# Mutating a minibinder against a Streptomyces primase/polymerase domain protein

The target is a Streptomyces protein containing a bifunctional DNA primase/polymerase N-terminal domain, and the sequence used may cover only one domain. Its site combines largely hydrophobic strands with neighboring helices and loops that carry several arginines.

Target sequence: MADTTSPRPGEESSAREQDADHAAIRDWLTQAHPALRRPEWARHGVTILPLGIRFDALRIPAPRVHTAVGSSDTATVDVALRAQLHGPVVRDTRTDCYYVLVAPGATWDGPGARLTSGTFVAVPRSHHQASPVTWAVPPQHRDDLCDPADLAALLALAVES

Starting binder, 63 residues with three helices: MIKEVAKYYIDILIEDYGYTKKQAIKLFKKGLKEQPNQMLTILEEIDEGSYEDFYKEVEKLDS

Modelled complex:
Amino acid sequence: MADTTSPRPGEESSAREQDADHAAIRDWLTQAHPALRRPEWARHGVTILPLGIRFDALRIPAPRVHTAVGSSDTATVDVALRAQLHGPVVRDTRTDCYYVLVAPGATWDGPGARLTSGTFVAVPRSHHQASPVTWAVPPQHRDDLCDPADLAALLALAVES
Amino acid sequence: MIKEVAKYYIDILIEDYGYTKKQAIKLFKKGLKEQPNQMLTILEEIDEGSYEDFYKEVEKLDS
């Protein structure tokens, strides 16, 4: 009986997804920041971006996200957020929050705060695990943003309980 | 290194977002005061300096 290690769809998809994620993150960043294509700027693992022009951020306390998802396991949370929000989400473990990136001018009446003009968000340049700031859901294309209605739907399960 | 990082982010605001130098510095200083955790994430990546050191380097660009 041969125990052949065949590439499973999940393993191959995960490896290609990481490569595609890196390219999609770069495209998303360079669409907003053409100067980030320069090699000397690549030495920083995290960059800060101004809000209010190309996107806003909805800052949600991590416990609210974890309650809505039903887990605090990062892999489980990331899968759920990708499936529910359909757009880029940053996790910051030092401030214990998630930043859901949305179109500028979005309204938000839910928990947390909307960050807009006059504020900033730190985003990772890559899908690496070495920083307290990581992509929970990386952008999938250069114009990728979340819809606040999707976040409201996710959080309504947590809020109504 | 802190000076170089401060200039880097001010240049992004000018070159990529169309702010004047004065506007970029004003917005960045406001961000440092109101969102210190976001701004300090960069300092931890370079393992150098403090919030006050970084703020002062940004202020020097205004001169």
């Amino acid at each position: 009986m041969a125990d052949t290690t065949s590439p499973r769809p999940g393993e191959e998809s995960s490896a290609r997804e990481q490569d595609a994620d890196h390219a999609a993150i770069r495209d998303w960043l360079t669409q907003a920041h053409p100067a980030l294509r320069r090699p000397e700027w690549a030495r920083h693992g995290v960059t800060i971006l101004p809000l209010g022009i190309r996107f806003d951020a909805l800052r949600i306390p991590a416990p609210r996200v974890h309650t809505a998802v039903g887990s605090s396991d990062t892999a489980t949370v990331d899968v759920a957020l990708r499936a529910q929000l359909h757009g880029p989400v940053v996790r910051d473990t030092r401030t214990d929050c998630y930043y859901v990136l949305v179109a500028p001018g979005a309204t938000w009446d839910g928990p947390g705060a909307r960050l807009t003009s006059g504020t900033f968000v730190a985003v990772p340049r890559s899908h690496h695990q070495a920083s307290p700031v990581t992509w929970a859901v990386p952008p999938q294309h250069r114009d990728d943003l979340c819809d606040p209605a999707d976040l409201a739907a996710l959080l309504a399960l947590a809020v109504e309980s | 290194m802190i000076k170089e990082v401060a200039k880097y982010y001010i240049d992004i605001l000018i070159e990529d977002y169309g702010y004047t130098k004065k506007q970029a510095i004003k917005l960045f200083k406001k961000g440092l005061k109101e969102q210190p955790n976001q701004m300090l994430t960069i300092l931890e990546e370079i393992d150098e300096g403090s919030y006050e050191d970084f703020y002062k380097e940004v202020e020097k660009l205004d001169s």

All structures and binding effects described here are computed, and none has been measured. Each mutant is made from the best design so far and compared with it. Mutations always refer to the binder.

## Mutant 1

Q35→N in the loop before helix 3, with Q38→E, T41→F and E45→L in that helix, leaves computed binding about the same. The binder shifts on the site. Its F41 reaches a broader patch, including target A122, P132 and V133, but positions 35 and 38 lose their hydrogen bonds to the backbone of target F120 and A122. Gains and losses may cancel, and the starting design stays.

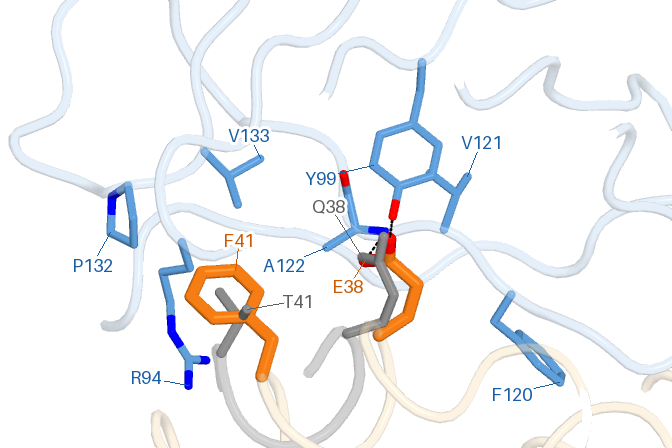
Q38→E and T41→F near target R94, Y99, F120 and V133, with old side chains gray, new ones orange and target residues blue. Dashes in these pictures mark polar contacts in a single prediction; the text follows the consensus of the predictions, so the two can differ.

## Mutant 2

Y9→F in helix 1 and K30→L in helix 2 are computed to be unfavorable and are dropped. Binder Y9 lies against target T47 and I48 and hydrogen-bonds to T47, whereas binder K30 only grazes target G118. Removing the tyrosine hydroxyl is a plausible cost, but the mutant cannot be placed reliably, so its contacts are unknown.

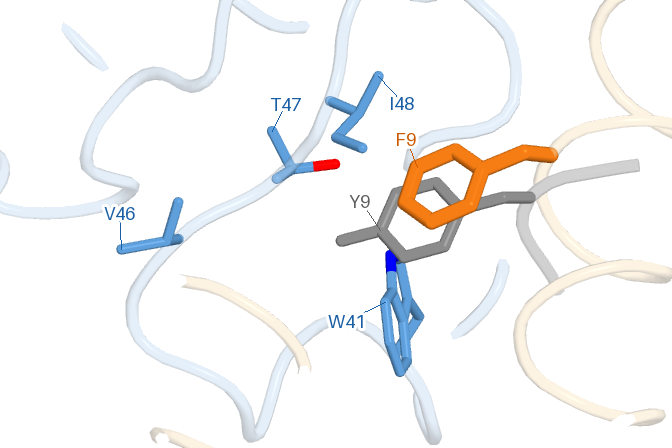
Y9→F beside target W41, V46, T47 and I48.

## Mutant 3

With E15→G in helix 1 and L27→H in helix 2, predicted affinity is essentially unchanged. Glycine gives up a salt bridge to target R38, while histidine covers target G118 and F120 as leucine did. Binder M1 and V5 pick up contact with target W41. The salt bridge seems dispensable or compensated, and neither mutation is kept.

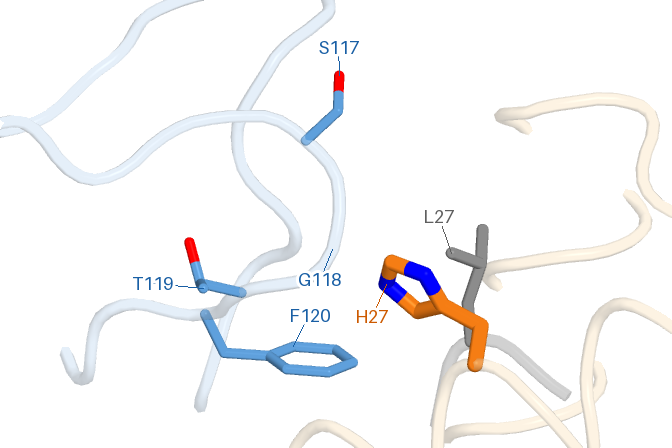
L27→H next to target S117, G118, T119 and F120.

## Mutant 4

E15→F, D16→E and Y17→F at the end of helix 1, plus E44→Q in helix 3, are expected to reduce affinity and are discarded. The two original glutamates pair with target R38 and R94. Binder D16 hydrogen-bonds to the backbone of target A35, and binder Y17 to the target's H33. Disturbing so many polar contacts could explain the decline, though there is no trustworthy model of the new complex.

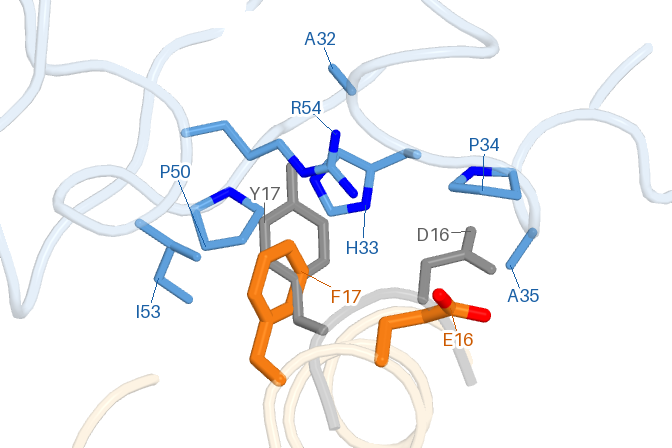
Y17→F and D16→E among target H33, A35, P50 and R54.

## Mutant 5

M39→F in helix 3 and E48→D in the following loop send computed binding sharply up. Phenylalanine meets the same target residues as methionine, I48 and F120, and its rigid ring may fill that hydrophobic surface better. Elsewhere, binder I12, D16 and L40 gain contact with target L36, A35 and R94, respectively. Binder position 48 makes no lasting contact in either form, so M39→F is the likelier cause, although it is not tested alone. Both mutations are carried forward.

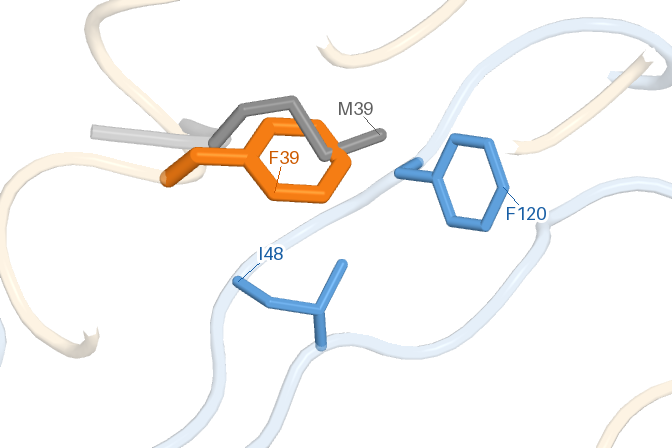
M39→F against target I48 and F120.

## Mutant 6

M1→S at the N-terminus and E45→Q in helix 3 are computed to be roughly neutral and are not retained. Position 1 has no stable partner before or after. Glutamine reproduces the glutamate's contact with target H44 and its hydrogen bond to the backbone of target G45, suggesting that the charge matters little here.

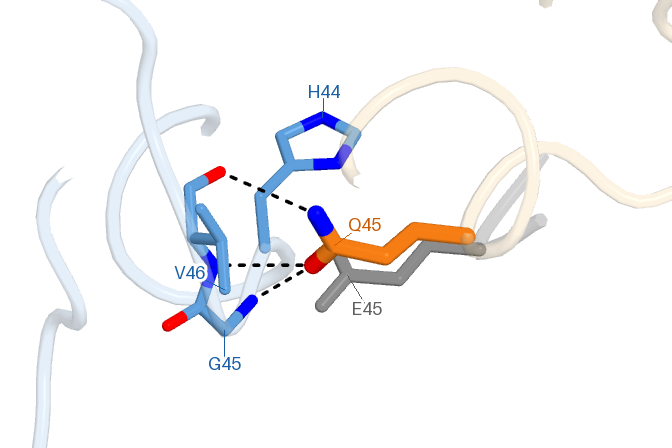
E45→Q alongside target H44, G45 and V46.

## Mutant 7

G31→F in helix 2 with T41→E in helix 3 is expected to reduce affinity greatly, and the pair is rejected. The new ring reaches target I48 and F120, and the glutamate forms a salt bridge with target R94 and a hydrogen bond with target S131. These gains do not explain the result. Helix 1, however, loses contacts with target A35 and T47, so the larger side chains may disturb how the rest of the binder sits.

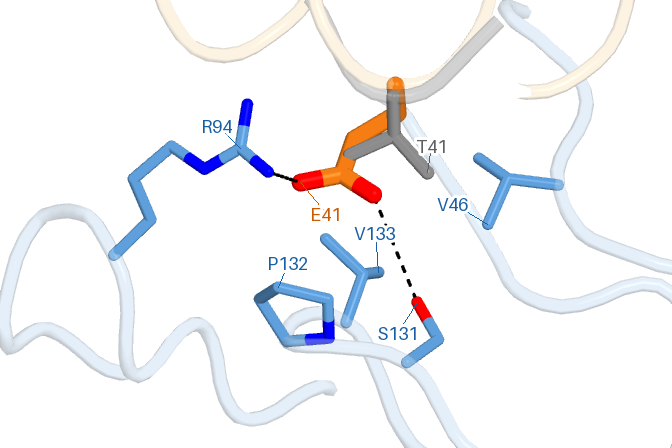
T41→E near target V46, R94, S131 and P132.

## Mutant 8

After D11→E in helix 1 and E45→L in helix 3, computed binding goes down. Binder D11 forms a salt bridge with target R38 that the longer glutamate fails to keep, despite its equal charge. Leucine loses the contact with target H44, and its side chain cannot hydrogen-bond to the backbone of target G45. Either loss could contribute, and both mutations are dropped.

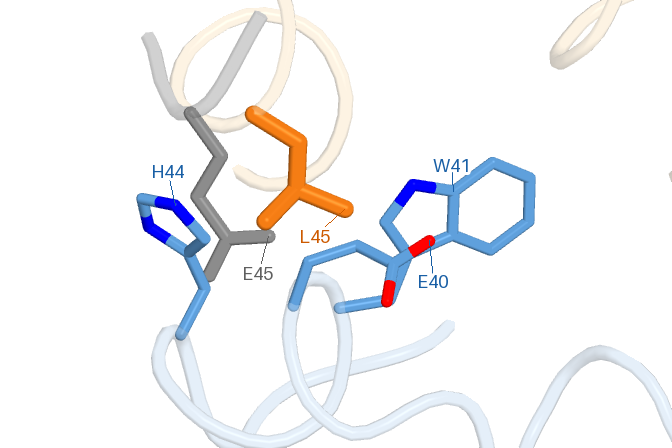
E45→L near target E40, W41 and H44, with the old binder superimposed on the new pose.

## Mutant 9

The combination of Y8→Q in helix 1 and E44→R in helix 3 is computed to be unfavorable and is set aside. Tyrosine spans target L36 and W41, whereas glutamine touches only the latter. Arginine replaces a salt bridge to target R94 with two positive charges close together. Thinner packing and repulsion are both reasonable explanations.

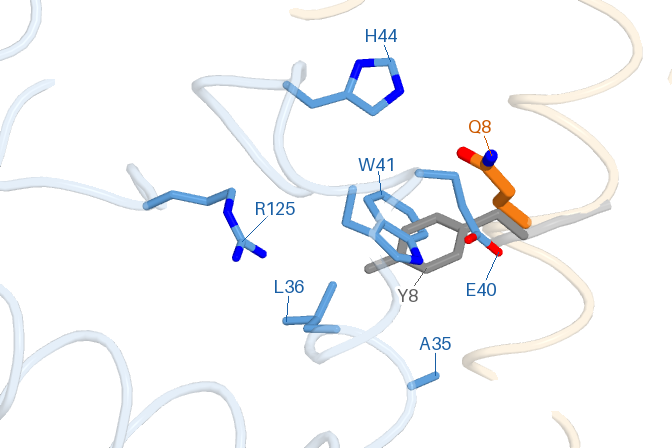
Y8→Q beside target L36, W41 and H44.

## Mutant 10

Y9→Q in helix 1, together with N37→E, Q38→I and E45→Q in helix 3, is expected to enhance affinity. Binder I38 trades hydrogen bonds to target Y99 and A122 for packing against target I48, F120, V121 and A122, a nonpolar patch suited to a branched aliphatic side chain. Binder Q9 lets go of target T47 but preserves the hydrogen bond to the backbone of target I48.

The backbone of binder E37 also bonds to target R94, and binder Q45 bonds to the backbone of target V46. Credit cannot be divided among the four mutations, and all enter the best design so far.

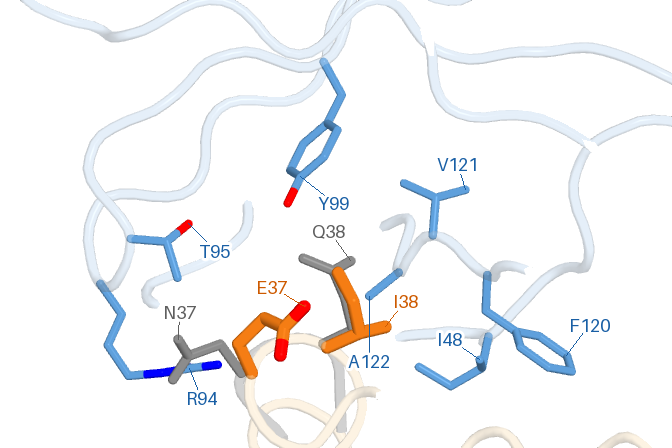
Q38→I and N37→E among target I48, R94, T95, F120 and V121.

## Mutant 11

L40→Q and T41→W, both in helix 3, lower computed binding and are not adopted. Glutamine turns a glancing contact with target R94 into a hydrogen bond. Tryptophan keeps threonine's partners, target V46 and V133, and adds target R94, A122 and P132. Binder F28 loses touch with target I48, but otherwise the contacts offer little explanation.

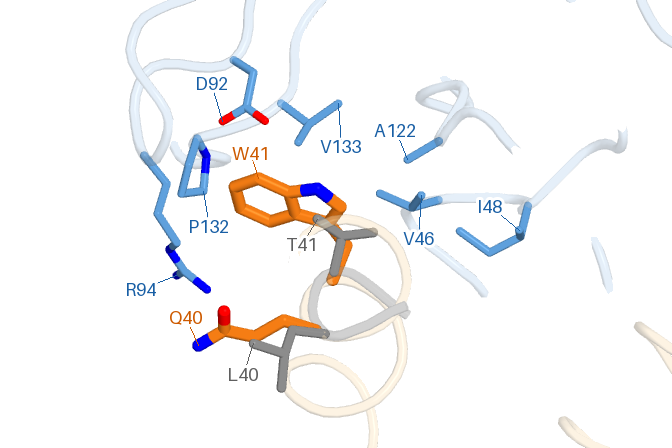
T41→W and L40→Q near target V46, R94, P132 and V133.

## Mutant 12

Q35→F in the loop and F39→V in helix 3 are computed to be strongly unfavorable and are discarded. Binder F35 still touches target T119 but loses glutamine's packing and backbone hydrogen bond at target F120. Valine appears too short to reach target I48 and F120 as the ring did, and binder I38 loses target V121. Both mutations thus withdraw contacts from the same patch.

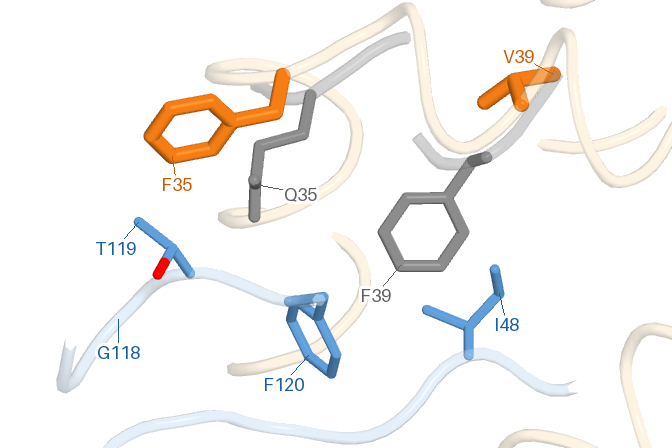
Q35→F and F39→V around target I48, T119 and F120.

## Mutant 13

With F28→I in helix 2 and L43→I in helix 3, computed binding goes up, and both are kept. The direct contacts do not explain this: binder F28 rests on target I48 and F120, its replacement only brushes the latter, and position 43 has no steady partner either way. A subtle repacking of the helices is possible, since binder K30 gains a hydrogen bond to the backbone of target G118 and binder T41 now meets target A122.

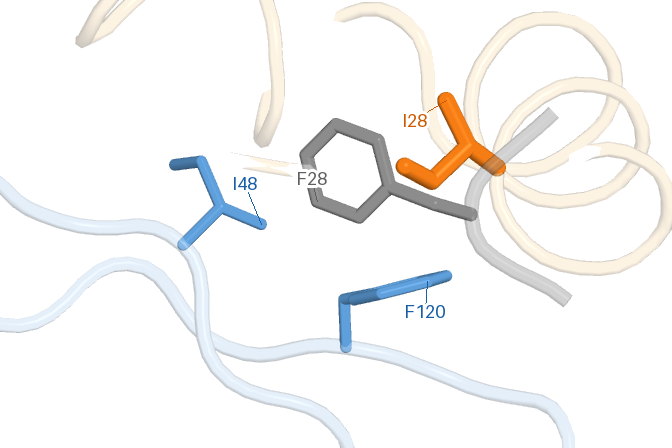
F28→I near target I48 and F120.

## Mutant 14

I12→F, L13→K and D16→E in helix 1, with L40→P in helix 3, are expected to reduce affinity substantially, so none is retained. The phenylalanine touches more of the target than isoleucine did, and the glutamate adds a salt bridge to target R54. However, lysine brings a charge to hydrophobic target P50 and F120, and binder Q9 loses its bond to the backbone of target I48. These costs, along with possible helix distortion by proline, may outweigh the gains.

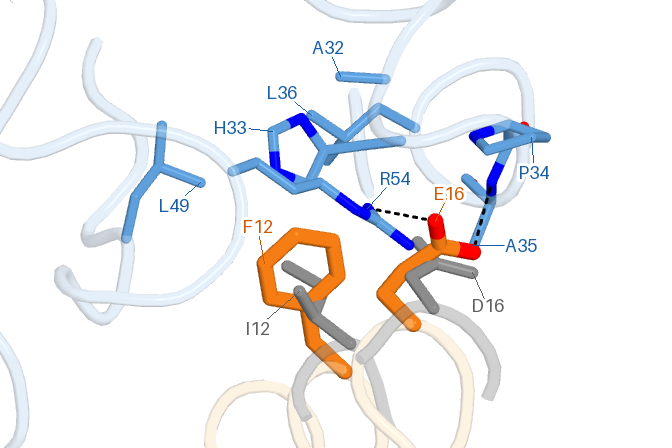
D16→E and I12→F among target H33, A35, L36, L49 and R54.

## Mutant 15

Q9→L in helix 1 and I38→E, F39→G and Q45→I in helix 3 drive computed binding far down and are rejected. Leucine cannot make glutamine's hydrogen bond to the backbone of target I48. Binder positions 38 and 39 both leave target I48 and F120, with the glutamate ending up at target L115. The binder shifts, bringing its I45 onto target A122 and V133 while losing salt bridges to target R38 and R43. Stripping hydrophobic side chains from the center probably contributes to that movement.

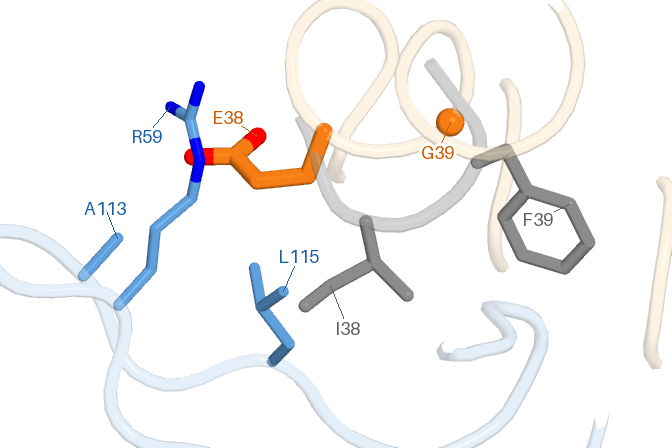
I38→E and F39→G near target R59, A113 and L115, with the old binder superimposed on the new pose.

## Mutant 16

Pairing L27→K in helix 2 with F39→V in helix 3 is computed to be highly unfavorable, and neither is kept. Leucine covers target G118 and F120, whereas lysine hardly reaches the latter, and binder K30 loses its bond to target G118. Valine retains only a faint contact with target I48. This second large decline involving F39→V points to a need for the ring, although another mutation accompanies it each time.

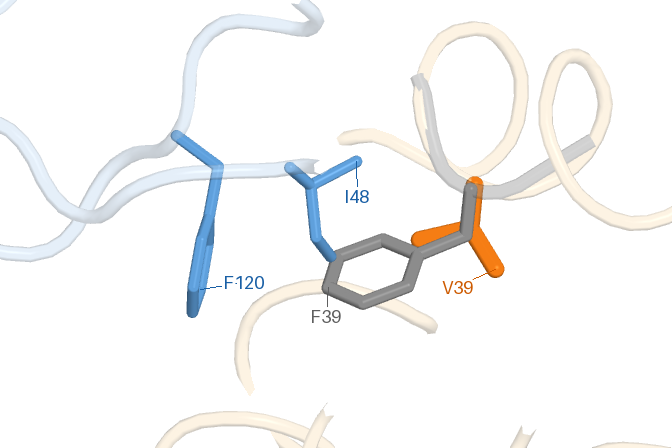
F39→V beside target I48 and F120.

## Mutant 17

L13→E in helix 1 and F39→N in helix 3 are expected to reduce affinity severely and are dropped. The original side chains together cover target I48, P50 and F120. Charged or polar replacements would pay to shed water against that nonpolar surface. This remains an inference, because the mutant's placement is uncertain.

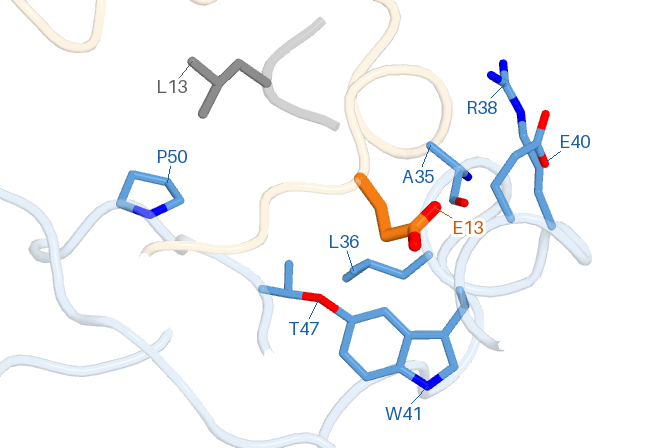
L13→E with target L36, W41, T47 and P50, the mutant being superimposed on the earlier design's pose.

## Mutant 18

With D11→T in helix 1, Y19→M in the next loop, I28→Y in helix 2 and E44→L in helix 3, computed binding goes down. Salt bridges to target R38 and R94 disappear, as does the contact between binder position 19 and target I53. The new tyrosine sits more fully on target F120 than isoleucine did, apparently without making up for those losses. The best design so far stands.

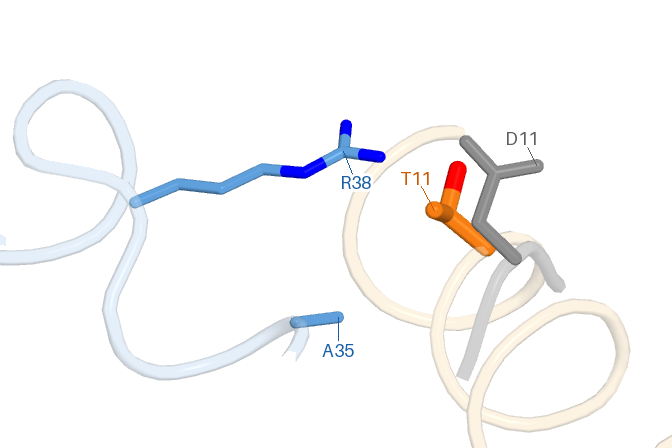
D11→T near target A35 and R38.

## The best design and what the target wants

The best design overall is mutant 13, which carries Y9→Q, F28→I, N37→E, Q38→I, M39→F, L43→I, E45→Q and E48→D. Its predicted binding is far better than that of the starting design, and its interface is modelled with confidence.

Final sequence: MIKEVAKYQIDILIEDYGYTKKQAIKLIKKGLKEQPEIFLTIIEQIDDGSYEDFYKEVEKLDS

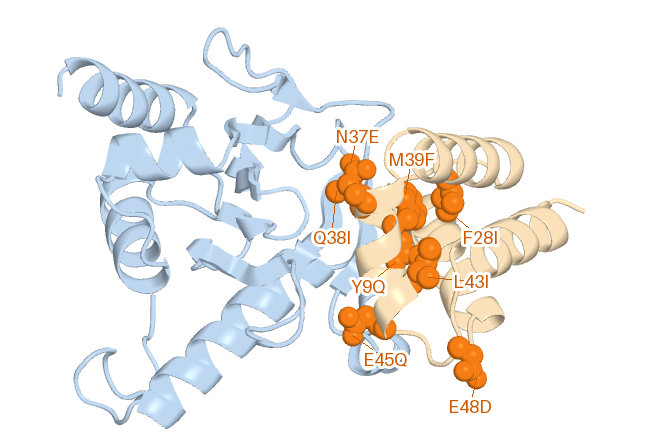
The final complex, with the target pale blue, the binder pale orange and side chains that differ from the start shown as orange spheres.

The predictions favor hydrophobic coverage of target I48, P50 and F120, supplied by an aromatic ring at binder position 39 and aliphatic side chains at 13, 38 and 42. Binder Y8 and I12 extend this surface over the patch formed by target L36 and W41. Around it, they favor polar side chains that bond to the target's backbone: binder Q9, D16, K30 and Q35 pair with target I48, A35, G118 and F120, respectively. At the rim, acidic binder D11 and E44 suit target R38 and R94, while binder E15 appears less important.

The predictions argue against small or polar residues at binder position 39, charges at 13, and loss of the acid at 44. They also give no support to enlarging binder T41, since mutants carrying phenylalanine, glutamate or tryptophan there gain contacts without improving computed binding. Every mutant combines several changes, so each of these positional preferences is an inference.